# Tuning a minibinder against a Lachnospiraceae regulator

The target is a predicted transcriptional regulator from Lachnospiraceae, or possibly one domain of it.

Target sequence: MSLQELVIIRLNNIIKKKGITVNEAAKRSHIAPPALKNILYGNEENIGVVTLCKLCQGLEMTVSEFFGDEMFERK

Starting binder: QLLSSEEALEEYDNPRAQRFYRRMGKKWDKVQKEIAEMEKKGASQKEIVRKMYAIVQYIFDALQEFEAEEAALQ

The predicted pose of the binder on its target:
Amino acid sequence: MSLQELVIIRLNNIIKKKGITVNEAAKRSHIAPPALKNILYGNEENIGVVTLCKLCQGLEMTVSEFFGDEMFERK
Amino acid sequence: QLLSSEEALEEYDNPRAQRFYRRMGKKWDKVQKEIAEMEKKGASQKEIVRKMYAIVQYIFDALQEFEAEEAALQ
């Protein structure tokens, strides 16, 4: 499983846990809702790193919290 | 894909933001090439994630500083 696939899973889990819609997550992150949907559906070849950083800001996650999940420590 | 997906970022008409995003995209591309080389050499996922974390943390901090400077110009 690639790191990008892990990032997508992490994002989906955070959004679900916060109980907000994808549209709301996109608004909080200053990202167009269709662009976030494409990311979460796995339709993007590469996720932009500034986009990831804005998502962390909007989801109120530090970089340490985002990558601190045990999913990143396996393998 | 670089950081400069204009459709994903609402600040696409701001030349200062575009320059910032382009600079961060170049740093990201360099690290991605380094990660690809690490994978060819058999680096563990832990080593690769640590490299990724470092560049994401750097860009996150730079983004916060950039946004603070933009807010001060308002």
């Amino acid at each position: 499983m690639s790191l990008q696939e892990l990032v997508i899973i992490r994002l989906n889990n955070i959004i679900k846990k916060k109980g907000i819609t994808v549209n709301e997550a996109a608004k909080r992150s200053h990202i167009a809702p269709p662009a976030l949907k494409n990311i979460l559906y796995g339709n993007e070849e590469n996720i932009g790193v500034v986009t990831l950083c804005k998502l962390c800001q909007g989801l109120e996650m530090t970089v340490s919290e985002f990558f601190g999940d045990e999913m990143f420590e396996r393998k | 894909q670089l950081l400069s997906s204009e459709e994903a970022l609402e600040e696409y008409d701001n030349p200062r933001a575009q320059r910032f995003y382009r600079r961060m995209g170049k740093k990201w591309d360099k690290v991605q090439k380094e990660i690809a080389e690490m994978e060819k050499k058999g680096a563990s996922q832990k080593e690769i994630v640590r490299k990724m974390y470092a560049i994401v943390q750097y860009i996150f901090d730079a983004l916060q500083e950039f946004e603070a400077e933009e807010a001060a110009l308002q």

Nothing here is measured: all structures and effects on binding are computed predictions.

## Around target V49 and V50

The first variant, I59L, reduces predicted affinity. In binder helix 3, I59 rests against target V49 and C53, whereas leucine yields no reliable pose. The two are equally large, so the position of the branch probably matters.

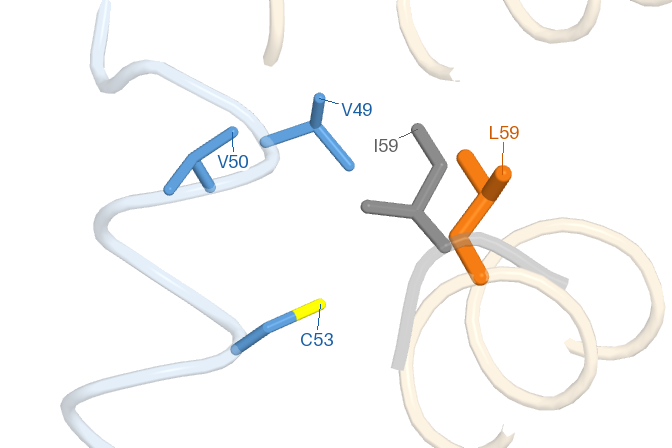
I59L beside target V49, V50 and C53, with the old side chain gray, the new one orange and the target blue. The close-ups each come from a single predicted structure, whose polar contacts are dashed; the text counts only contacts that most of the models share.

For the E6D variant, we'd expect stronger binding than for the starting design. Neither acid at this helix 1 position touches the target consistently, so local contacts don't explain the gain, although binder Y53 now reaches target F67. E6D enters the parent sequence, the best design so far, on which further mutations are built.

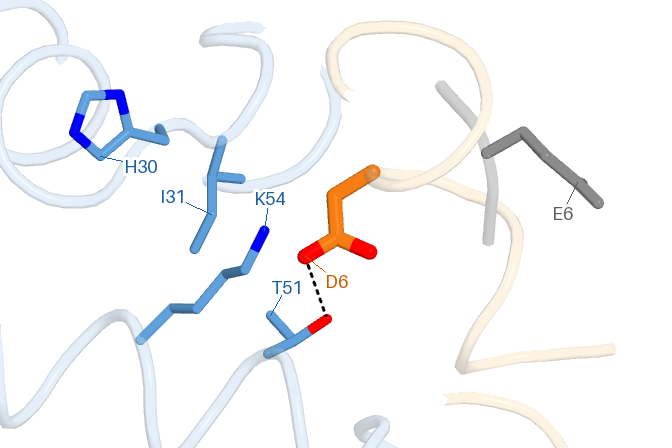
E6D near target H30, I31, T51 and K54, with the old binder overlaid on the new pose.

With Y21K, the binder is expected to bind less tightly. In helix 2, Y21 covers target V50, while lysine makes no lasting contact. Binder A8 and L9 gain contacts with target K54 and V50, but binder E10 loses target H30. A charged side chain is probably a poor partner for the nonpolar valine.

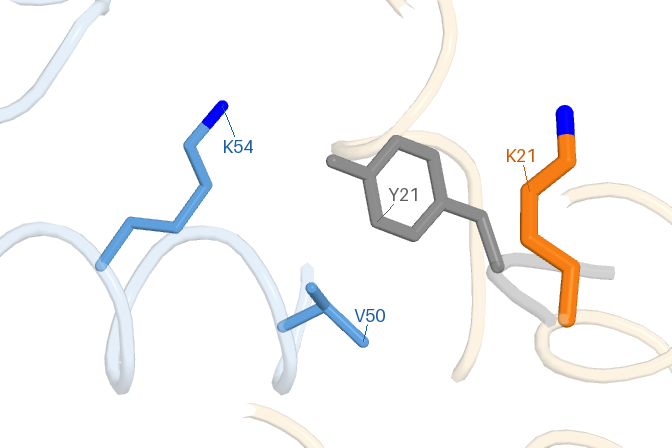
Y21K beside target V50 and K54.

## The patch at target C53 and its surroundings

F60Q presumably makes the binder far inferior to the parent sequence. F60, in helix 3, nestles against target C53, C56, Q57 and V63. With polar glutamine replacing the ring, no dependable complex emerges.

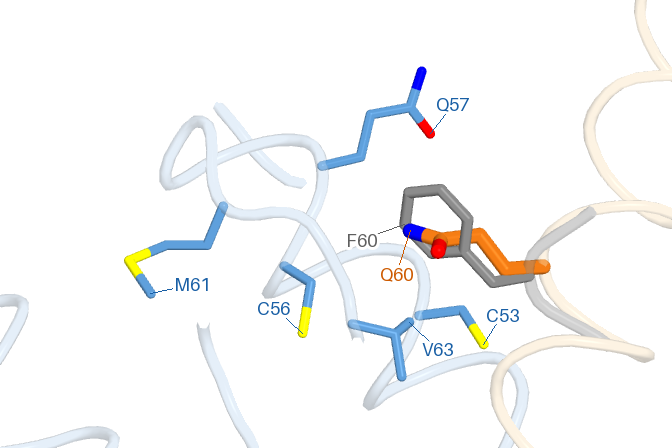
F60Q among target C53, C56, Q57, M61 and V63.

Predicted affinity also drops sharply after F60L. Leucine keeps the position hydrophobic, yet the pose is again uncertain. This suggests that the patch needs the size or flat shape of phenylalanine as well.

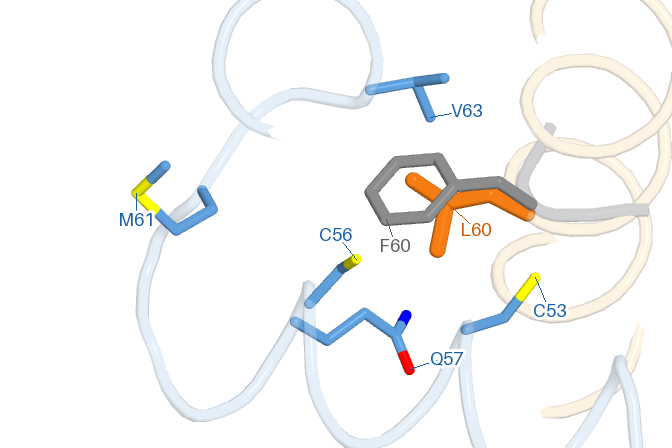
F60L among target C53, C56, Q57, M61 and V63.

For the variant combining L3W and Y21L, we'd expect weaker binding than the parent's. L3, in the binder's N-terminal loop, lies against target G48, V49 and V50, whereas the bulkier tryptophan only grazes N46, I47 and G48. Binder L21 keeps the contact with target V50, and binder E10 loses target H30. The poorer fit at position 3 may contribute, but the mutations' effects cannot be separated.

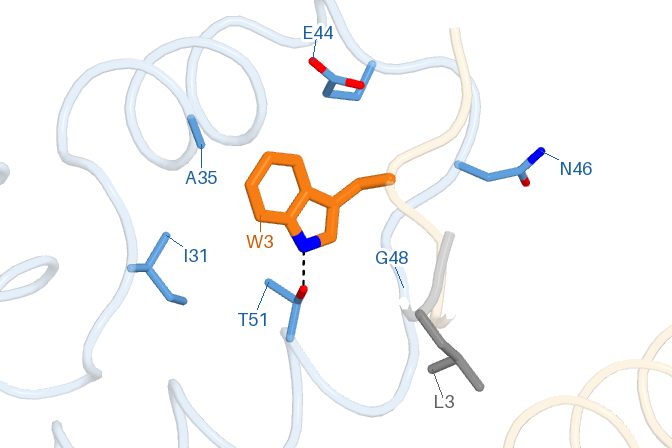
L3W near target I31, A35, E44, N46, G48 and T51, with the old binder overlaid on the new pose.

With E67L, the binder is expected to bind much less tightly. E67, in helix 3, hydrogen-bonds to target Q57. Leucine cannot form that bond and gives no convincing pose, so this polar link may help position the helix.

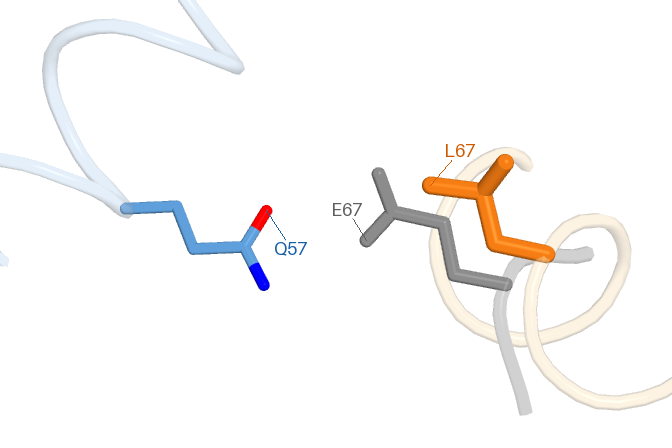
E67L beside target Q57.

## The surface around target F67 and F72

Binder mutation V49N presumably leaves the design much weaker than its parent. The helix 3 valine sits against target F72, which asparagine only brushes. Binder D6 gains target G48, but binder M52, Y53 and V56 lose target F67, S64 and L52, respectively. A polar amide beside the aromatic ring seems to loosen the neighboring packing.

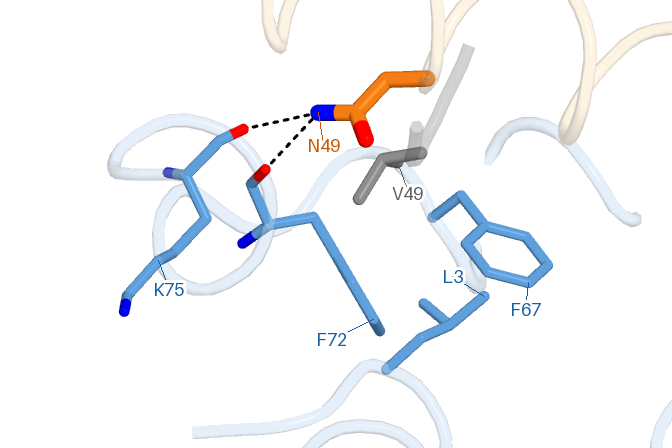
Binder V49N near target L3, F67, F72 and K75.

M52Y improves predicted affinity. In helix 3, methionine touches target L3 and F67, and tyrosine extends this to V7 and L52, probably because its broad ring fills the hydrophobic surface better. Binder L3 loses target G48, while binder S5 gains target I39 and T51 and a hydrogen bond to the G48 backbone. M52Y joins E6D in the parent sequence.

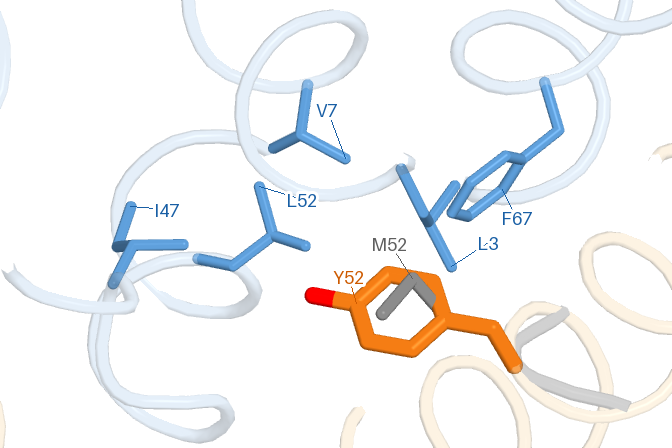
M52Y among target L3, V7, I47, L52 and F67.

## Along the target from G48 to Q57

For the variant carrying D6T and Q57N, we'd expect far weaker binding. In the current parent, binder D6 has settled against target G48 and V50, hydrogen-bonding to the backbone of V49, V50 and T51 and to the T51 side chain. Aspartate is well suited to capping the start of a helix in this way, and threonine keeps none of these contacts. Binder N57, in helix 3, still touches target V63.

The pose moves, binder E7 meets target V50, and S5 loses its contacts with target I39, G48 and T51. Losing the cap is a plausible cause, though Q57N may contribute.

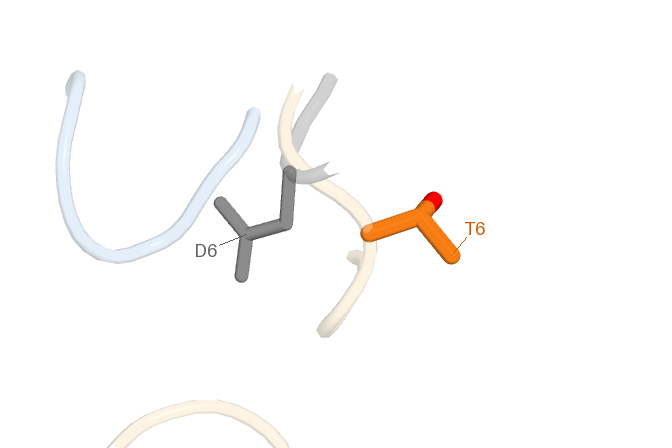
D6T with the old binder overlaid on the new pose, and no target residue close enough to draw.

With F60I, the binder is expected to bind far less tightly. The ring's contacts with target C53, C56, Q57 and V63 give way to an unreliable pose. Like leucine, isoleucine is nonpolar but apparently too small or unsuitably shaped.

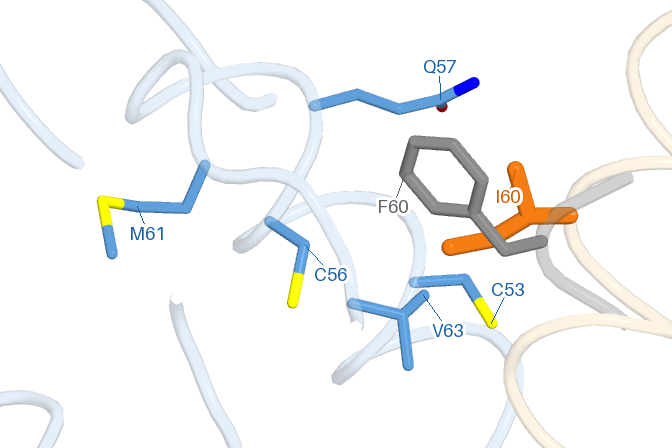
F60I among target C53, C56, Q57, M61 and V63.

Y21D presumably makes the binder inferior to the parent sequence. Aspartate hardly reaches target V50, which tyrosine covers. The binder shifts, its V56 gains target V49, and S5 loses the same contacts as before. As with lysine, a charge seems a poor substitute for nonpolar packing.

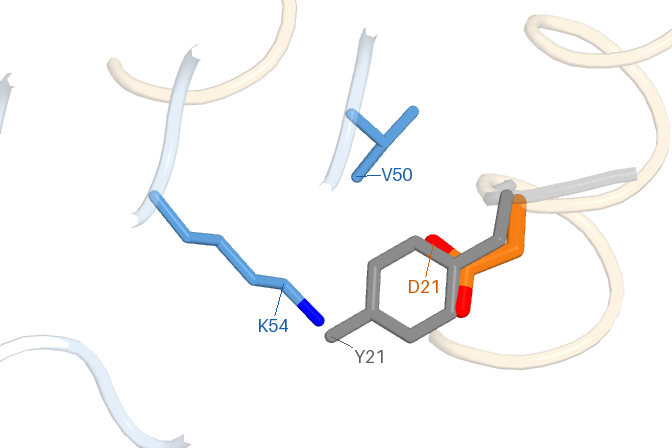
Y21D beside target V50 and K54.

Predicted affinity falls steeply after D6L. Leucine's side chain cannot accept the hydrogen bonds that aspartate receives from target V49, V50 and T51, and no credible pose results. This single mutation supports the idea that the cap matters in this parent.

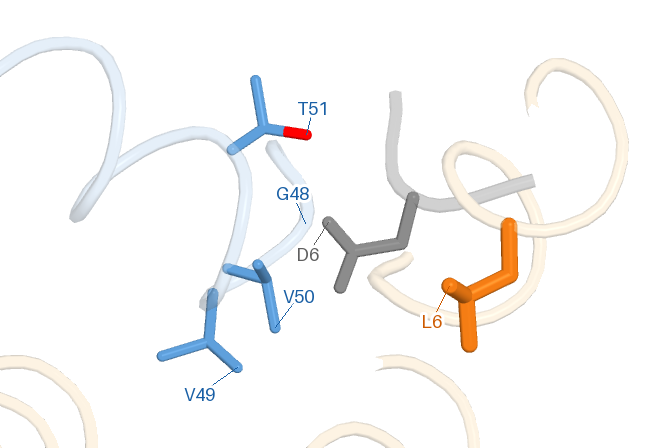
D6L near target G48, V49, V50 and T51, with the variant overlaid on the earlier design's pose.

For L63A, we'd expect binding far below the parent's. L63, in helix 3, leans on target C53, K54 and Q57, while the alanine variant has no well-defined pose. A methyl group is probably too short to span that surface.

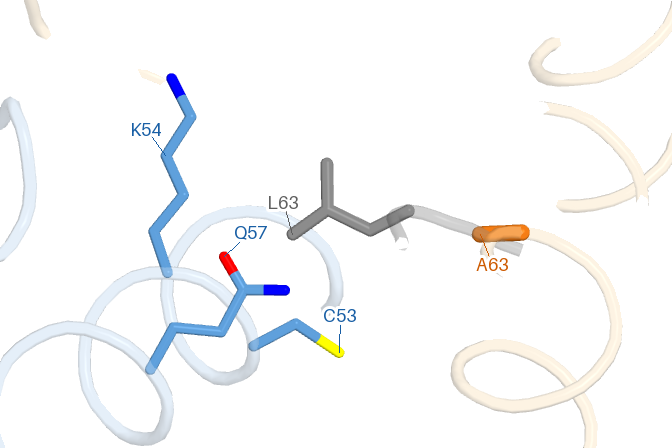
L63A beside target C53, K54 and Q57.

## The edges of the interface

With L2E and W28Q together, the binder is expected to bind more tightly. Position 2, in the N-terminal loop, has no stable target contact before or after. In helix 2, W28 lies against target V49. Glutamine keeps that contact and adds hydrogen bonds to the backbone of target V49 and V50.

As the pose adjusts, binder I48 gains target L3, binder Y52 and V56 gain target V49, and S5 loses target I39, G48 and T51. The new hydrogen bonds offer an explanation, but neither mutation is tested alone. Both enter the parent sequence.

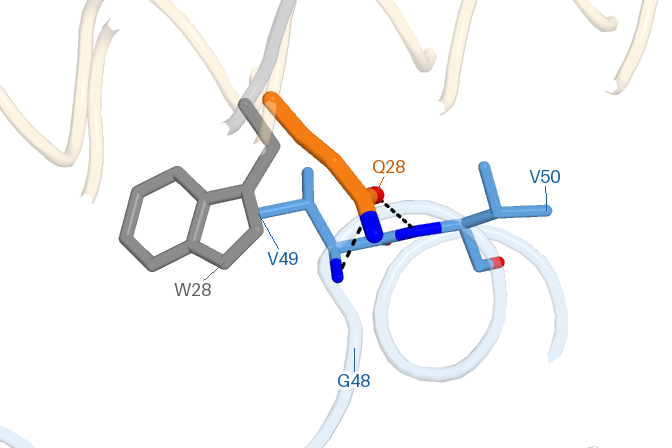
W28Q beside target G48, V49 and V50.

Q45L presumably leaves binding on par with the parent's. In helix 3, glutamine hydrogen-bonds to the backbone of target M71 and R74, while leucine instead lies against L6, F72 and R74. Packing appears to offset the lost bonds, and the parent keeps Q45.

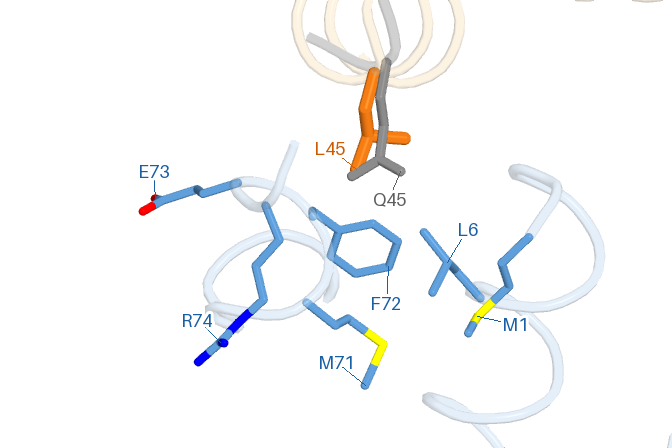
Q45L among target M1, L6, M71, F72, E73 and R74.

## What the target wants

The best design carries L2E, E6D, W28Q and M52Y. It has a confidently modelled interface and is predicted to bind far better than the starting design.

Final binder: QELSSDEALEEYDNPRAQRFYRRMGKKQDKVQKEIAEMEKKGASQKEIVRKYYAIVQYIFDALQEFEAEEAALQ

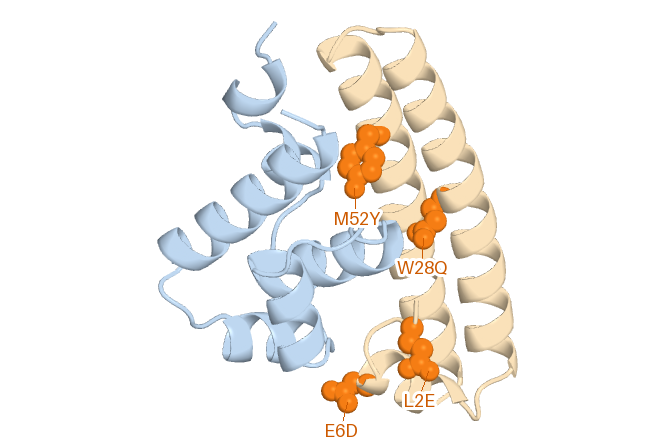
The final complex, with the target pale blue, the binder pale orange and the side chains that differ from the start as orange spheres.

The predictions favor a closely fitted hydrophobic face on binder helix 3. It calls for phenylalanine at position 60, a large aromatic at 52, beta-branched isoleucine at 59, leucine's reach at 63 and a nonpolar residue at 49. Binder Y53 and V56 extend this face over target V63 and F67, while Y21 covers target V50 from helix 2.

Around this core, the models favor hydrogen-bonding partners: binder E67 for target Q57, and an acceptor for the backbone at target V49 and V50. Binder D6 fills that role in an intermediate design and Q28 in the final one, where binder E7 and E11 also form salt bridges with target K54. Position 45 tolerates glutamine or leucine.

The changes to avoid, on these predictions, are smaller side chains at binder positions 60 and 63, leucine at 59, a polar residue at 49, a charge at 21, and leucine in place of the hydrogen-bonding acids at 6 and 67.